# Substitutions in a minibinder against a Bacteroidia C_GCAxxG_C_C family protein

Target sequence: MGKKLKRRDFIGWAGALAAGSFMLGACFRDKETGKSTAGDKIEENRAMPRDLVFTLLDQKVDHYMQLSYNCAQSSYLALEEQFGLKGDQVLKALTPLPGIAERGETCGAVTGPLMVFGLIYGRGKDRLDDWNIYRDSLVPSGKFCRLFEQEFGSTMCRDIQKDKFGRSFDLTNPEDLREFQAADATARCSSVVRKAVRMAAEIILDNTNELL

Starting binder: SNRERRHGLEQVVAIAEALLRFIQRDLADARADLANGRGDPDAIRADIADMEEEIRMLKRYIREIKEALRNGDLDRASEVAAQLIAYIFYLAQ

A model of the two together, with the target as the first chain:
Amino acid sequence: MGKKLKRRDFIGWAGALAAGSFMLGACFRDKETGKSTAGDKIEENRAMPRDLVFTLLDQKVDHYMQLSYNCAQSSYLALEEQFGLKGDQVLKALTPLPGIAERGETCGAVTGPLMVFGLIYGRGKDRLDDWNIYRDSLVPSGKFCRLFEQEFGSTMCRDIQKDKFGRSFDLTNPEDLREFQAADATARCSSVVRKAVRMAAEIILDNTNELL
Amino acid sequence: SNRERRHGLEQVVAIAEALLRFIQRDLADARADLANGRGDPDAIRADIADMEEEIRMLKRYIREIKEALRNGDLDRASEVAAQLIAYIFYLAQ
């Protein structure tokens, strides 16, 4: 595509997305029933300039991190909304998942996107006997975990905390929680969550093997 | 609700900032082409002038929306956002 055609295409998408965002905020949005299938929504995102997809995801992450202070729920919800997934019970179930009940184990920025991969590539009860769906779902999920480890050195909260803060915290201990919060934890966690969500989104945009 | 209005307006700002960065990159490329004698210099100068005006206008809209959001004035933020959206569609023609 020529340079002027690429610029006009980007501007056209920016206008459409800005208008949509504006109308959704003004209560003209179609809440739970106005969107097409998740498969259609993923294809729509594949047609968008990726800079705009990532821009919207970053904003959703920042919004939900400020609202919830929960990396697992925020990463999940940003992706769920962007790609039109239906998973209200999954969001609730993610509540205790940061650090696996705050034990310093698997980061919420990992568990949230893994639930999204489960919704897109996983199997339900009607296909529970299909071994190949289970094994195939590990390809995008494994790629995500490897990219996350390359970027942050570990999937474990305690290791990421040690890298970011010089120590790990027991966030079930009130004094450790106060120290973690005093160390600007929301901003540092939001950076991790934004990068993780972008990694997950790029895998979804590149992988056309949805089972929706 | 005012929370949903603010969220939508913050998305509009984020999109406008992405568009601003895109045009800034195109401007840098056009300036490099002009400096290295690539292409028609009169056409490139005209394109540079257009992009400079577009960048100025986008920066002003973004600043005004952010100021209104900071002040909690969602009606003003919405008014400027509608003007910005109309301007973006004008640019897409």

All structures and outcomes here were computed predictions of the interface, not measurements.

## E54R and Y61F

With E54R and Y61F, affinity was predicted to fall sharply. The variant could not be placed reliably on the target. In binder helix 2, E54 had grazed target R7, while Y61 had no consistent contact. Losing an acid near that arginine may have mattered, though the substitutions were not separated.

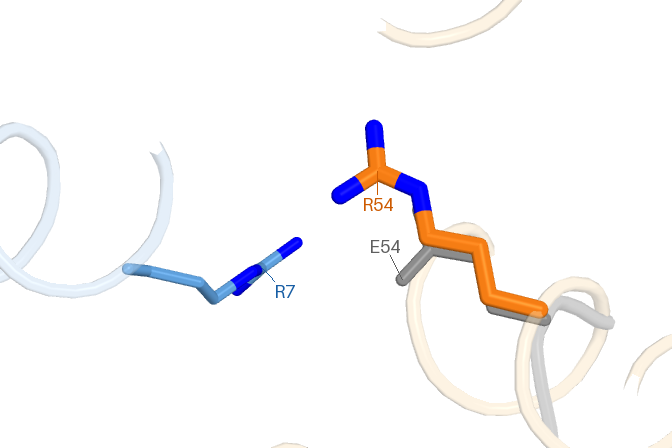
E54R overlaid on the parent's pose near target R7, with the old side chain gray, the new one orange and the target blue. Each close-up shows one of several predicted models, with close polar atoms joined by dashes; a bond that most other predictions lack is treated as absent in the text.

## D26R and D47E

D26R with D47E was flagged as probably indistinguishable from the parent sequence, which was retained. In binder helix 1, R26 turned glancing contacts into a hydrogen bond to the target K3 backbone and packing against target R7. Position 47 stayed uninvolved. Binder M51 lost target R7 and binder L19 lost target I11, perhaps cancelling the gains.

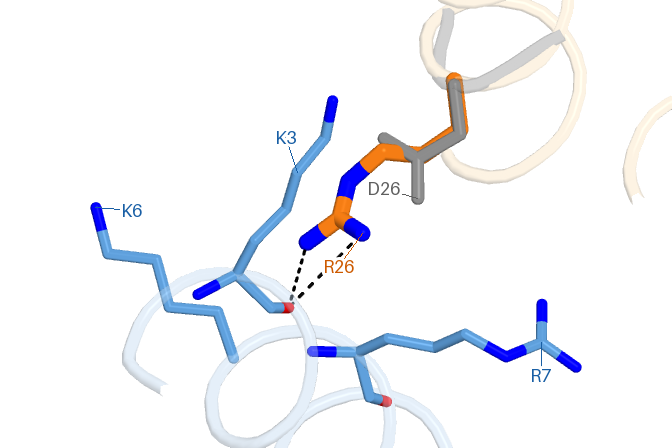
D26R beside target K3, K6 and R7.

## L19Y and F22T

Logged against the parent sequence, L19Y with F22T was predicted to be far worse. No dependable pose emerged. Binder L19 and F22 had together covered target K6, R7, F10 and I11, and enlarging one while shrinking the other plausibly spoiled that fit.

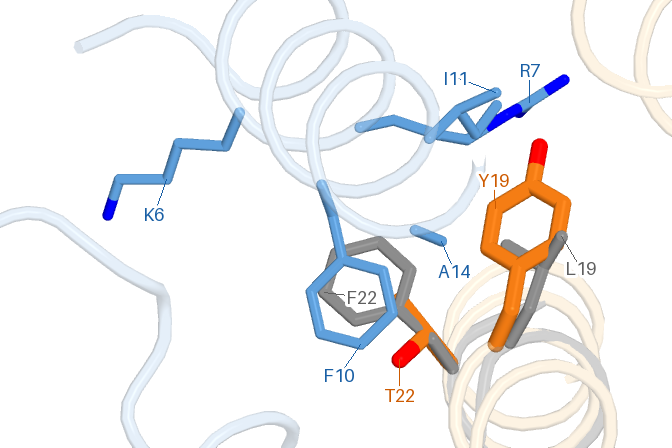
L19Y and F22T overlaid on the parent's pose near target R7, F10 and I11.

## I88L and F89E

Relative to the parent sequence, I88L with F89E seemed to favor the modelled complex, and both were carried forward. In binder helix 3, L88 kept target I11 and G15 and added A14, while E89 gave up the phenylalanine's contacts with target G15, A16 and A19. Leucine may have fitted this surface of small residues better, but neither substitution was isolated.

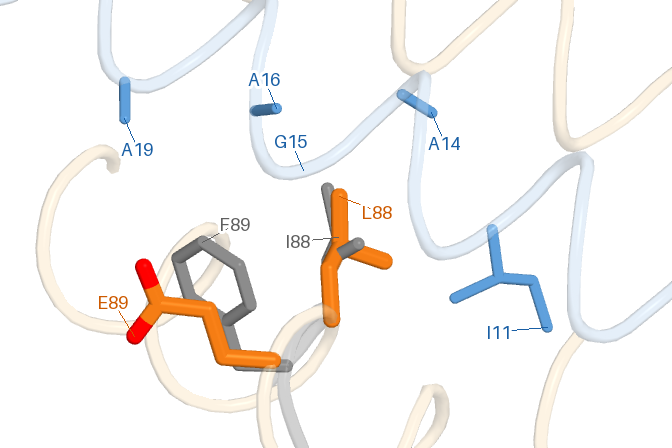
I88L and F89E beside target I11, A14, G15, A16 and A19.

## R5V and F22G

The R5V, F22G variant was predicted to bind more loosely than the parent sequence. Binder V5 kept a backbone hydrogen bond to target G25 but lost the packing there. Glycine at binder position 22 abandoned target R7 and F10, and may also have destabilized helix 1.

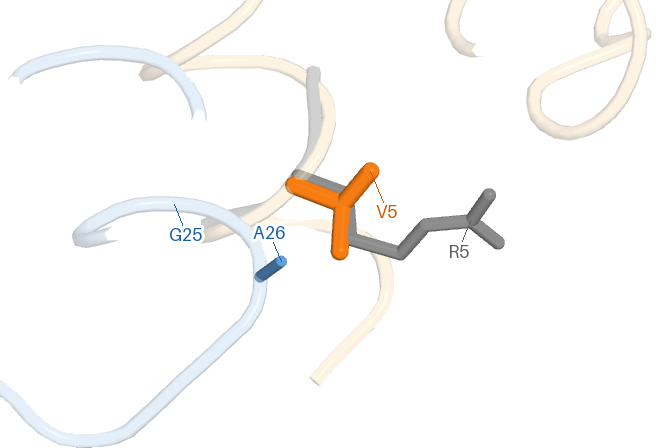
R5V beside target G25 and A26.

## E54L

With E54L, predicted affinity dropped steeply. The binder had no trustworthy placement. In the parent sequence, binder E54 now formed a salt bridge with target R7, which leucine could not replace. This single substitution suggested that the acid itself mattered.

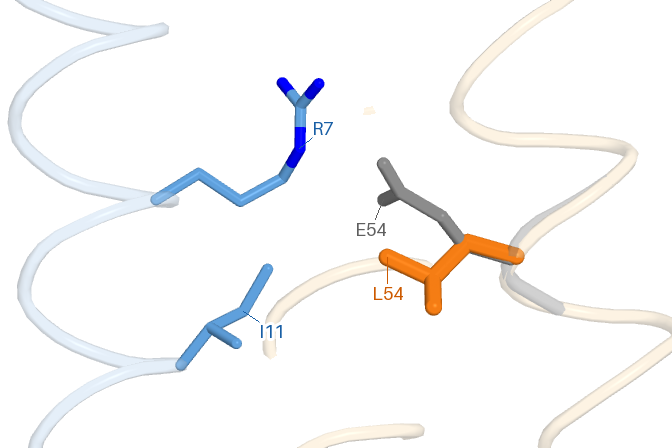
E54L overlaid on the parent's pose near target R7 and I11.

## H7Y and E54R

H7Y with E54R was flagged as probably far looser than the parent sequence. The pose was again unresolved. Binder H7 had hydrogen-bonded to target Q59 and rested against H63. As in both earlier variants at binder position 54, the acid near target R7 was gone, making that the likelier cause.

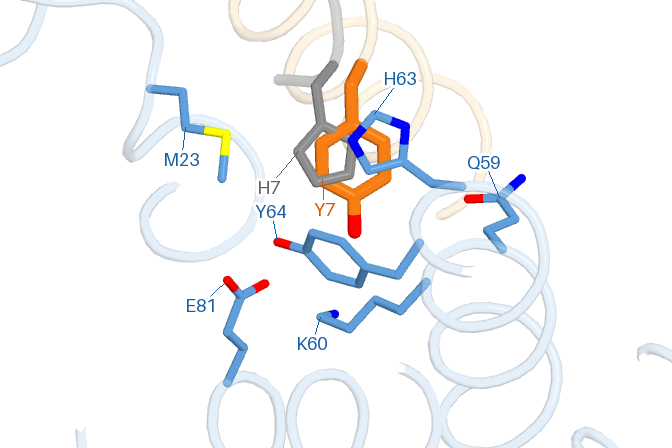
H7Y overlaid on the parent's pose near target Q59, K60, H63 and E81.

## H7Y

Logged against the parent sequence, H7Y alone was predicted to be better, and it was adopted. Binder Y7 traded the hydrogen bond with target Q59 for one with E81, and lay against K60 as well as H63. The longer aromatic side chain apparently reached partners that histidine missed, further implicating E54R in the preceding result.

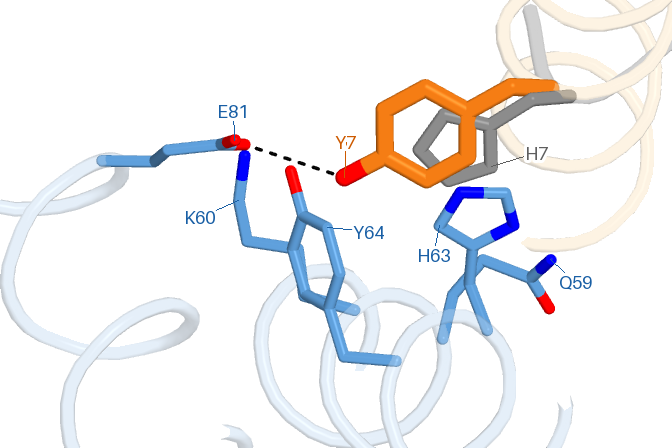
H7Y beside target Q59, K60, H63, Y64 and E81.

## I15D and A18V

Relative to the parent sequence, I15D with A18V seemed to strongly disfavor the modelled complex. No reliable pose was found. Binder I15 had sat among target A14, L17, A18 and L56, a nonpolar pocket where a charge would be costly. Valine also added bulk where binder A18 had met target T55.

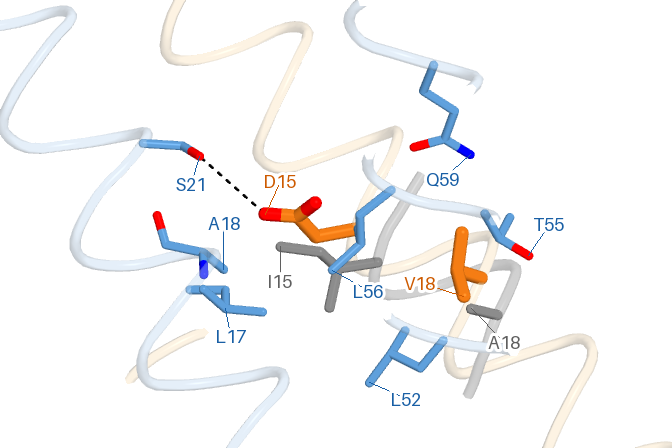
I15D and A18V overlaid on the parent's pose near target L17, A18, T55 and L56.

## E10N and M51L

The E10N, M51L variant was predicted to bind more tightly and became the parent sequence. Binder N10 touched target Q59 without the former hydrogen bond, and L51 lay against target R7 as methionine had. Binder D26 gained a salt bridge to target R7, while binder D50 lost one to target K4. These exchanges did not clearly explain the gain.

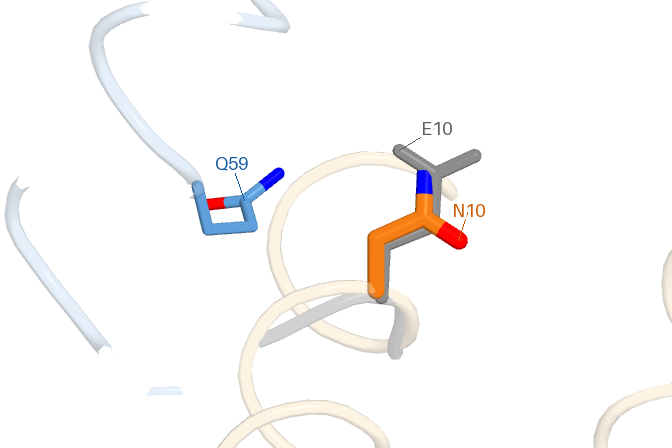
E10N beside target Q59.

## E4R and F22Q

With E4R and F22Q, affinity was expected to decrease. Binder R4 gained packing on target G25 and F28 and hydrogen bonds to the C27 and F28 backbone, but approached the like-charged R29. Binder Q22 kept target F10 and lost R7. Repulsion or the missing aromatic ring could have outweighed the new bonds.

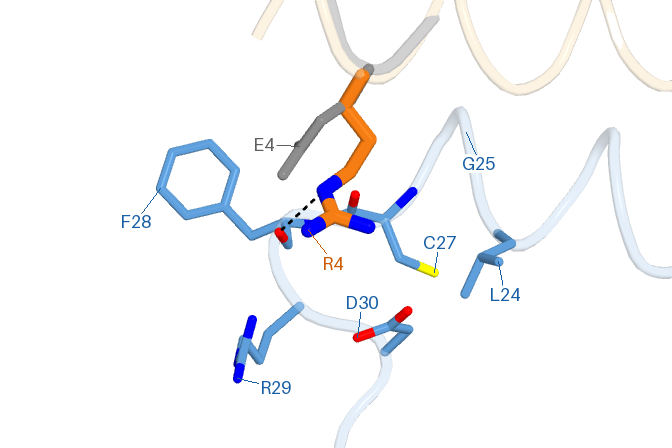
E4R beside target G25, C27, F28 and R29.

## E4F and I85W

E4F with I85W was flagged as probably looser than the parent sequence. Binder F4, like the glutamate, only brushed target G25. In helix 3, W85 kept target A19 and gained G15 but lost A18 and F22. Binder V12 and A82 also left target F22, suggesting that the bulky indole pushed the surfaces apart.

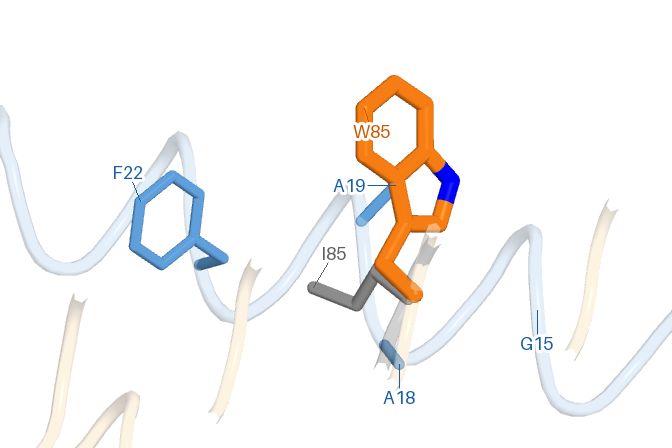
I85W beside target G15, A18, A19 and F22.

## I15Y and L51Y

Logged against the parent sequence, I15Y with L51Y was predicted to be much worse. The variant could not be positioned with confidence. Tyrosine may have overfilled the nonpolar pocket around binder I15, or crowded target R7 from position 51.

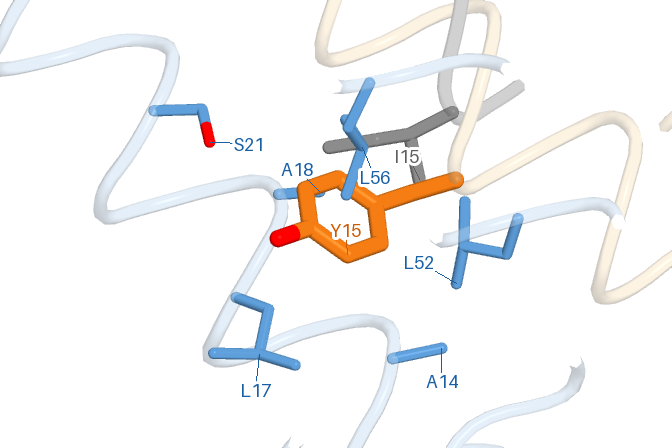
I15Y overlaid on the parent's pose near target A14, L17, A18 and L56.

## A81L and A92Q

Relative to the parent sequence, A81L with A92Q seemed to disfavor the modelled complex. In binder helix 3, L81 still met target F22, and Q92 kept target I11 while adding G12 and a backbone hydrogen bond to R8. However, binder R3, L9 and Q11 lost packing on target L67, F22 and S21, respectively. The added bulk may have shifted helix 1.

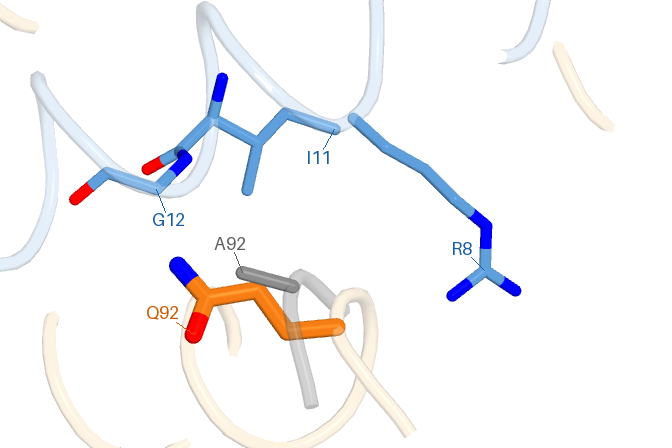
A92Q beside target R8, I11 and G12.

## I15V and A18R

The I15V, A18R variant was predicted to bind less tightly than the parent sequence. Binder V15 kept target A14 and L56 but no longer reached L17 or A18. Binder R18 added target L52 and a salt bridge to D51, which apparently did not make up for an underfilled pocket or its own bulk.

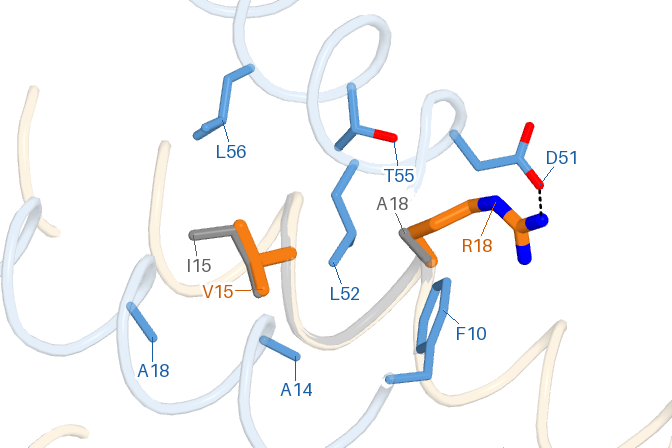
I15V and A18R beside target A14, A18, D51, L52, T55 and L56.

## A18H

With A18H, predicted affinity fell sharply. Binder H18 met target D51 and L52 instead of T55, while binder N10 and Q11 lost packing on target Q59. The rigid ring may have disturbed the close seating of helix 1 that alanine allowed.

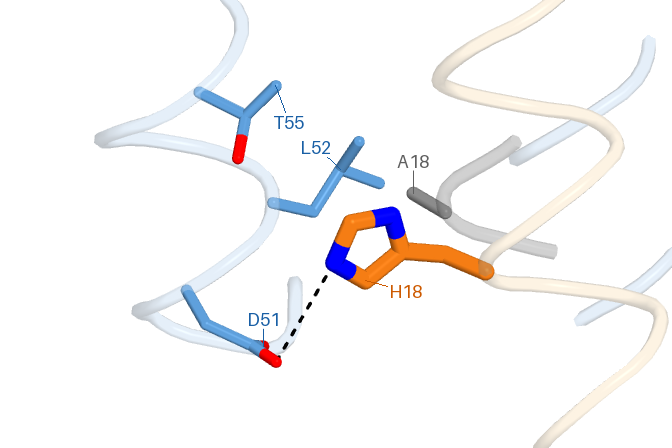
A18H beside target D51, L52 and T55.

## Q11L and Y90E

Q11L with Y90E was flagged as probably tighter than the parent sequence, and both were kept. Binder L11 lost the hydrogen bonds to target S21 and Q59 but still lay against both, and against L56. Position 90 had no consistent target contact before or after. Burying a nonpolar side chain beside target L56 may have helped, though Y90E could have acted indirectly.

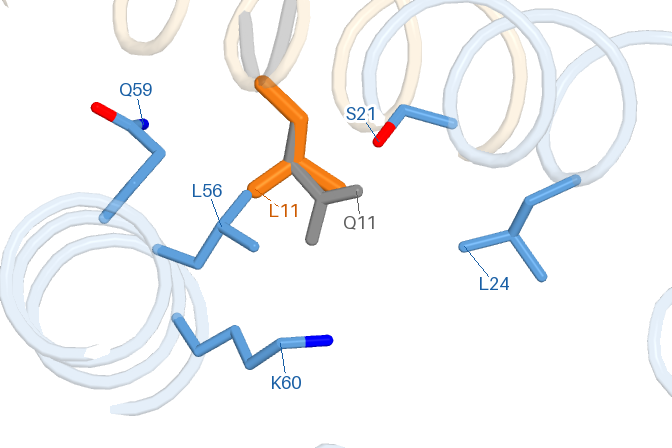
Q11L beside target S21, L24, L56, Q59 and K60.

## What the predictions favored

The best design carried H7Y, E10N, Q11L, M51L, I88L, F89E and Y90E. It had a confidently modelled interface and was predicted to bind far better than the starting binder.

Final binder: SNRERRYGLNLVVAIAEALLRFIQRDLADARADLANGRGDPDAIRADIADLEEEIRMLKRYIREIKEALRNGDLDRASEVAAQLIAYLEELAQ

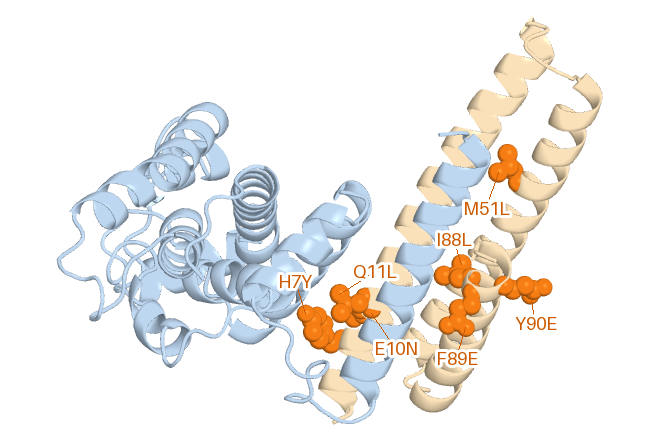
The final complex, with the target pale blue, the binder pale orange and substituted side chains as orange spheres.

The predictions favored a close-fitting aliphatic core: binder L11 and I15 against target L56 and its neighbors, I85 against target A18, A19 and F22, and L88 against target I11, A14 and G15. Aromatic rings suited two flanking sites, with binder Y7 reaching target K60, H63 and E81, and binder F22 covering target R7 and F10.

The target's basic N-terminal stretch favored acids. Binder D26 and D47 paired with target R7, and D29 with target K3. Every variant lacking binder E54 fared far worse, although its salt bridge was not among the final contacts.

The predictions argued against removing that acid or enlarging binder A18. Less certainly, since these substitutions came in pairs, they disfavored replacing binder I15 or F22 and adding bulk at positions 81, 85 and 92. Extra hydrogen bonds or salt bridges did not bring a predicted gain when existing packing was lost alongside them.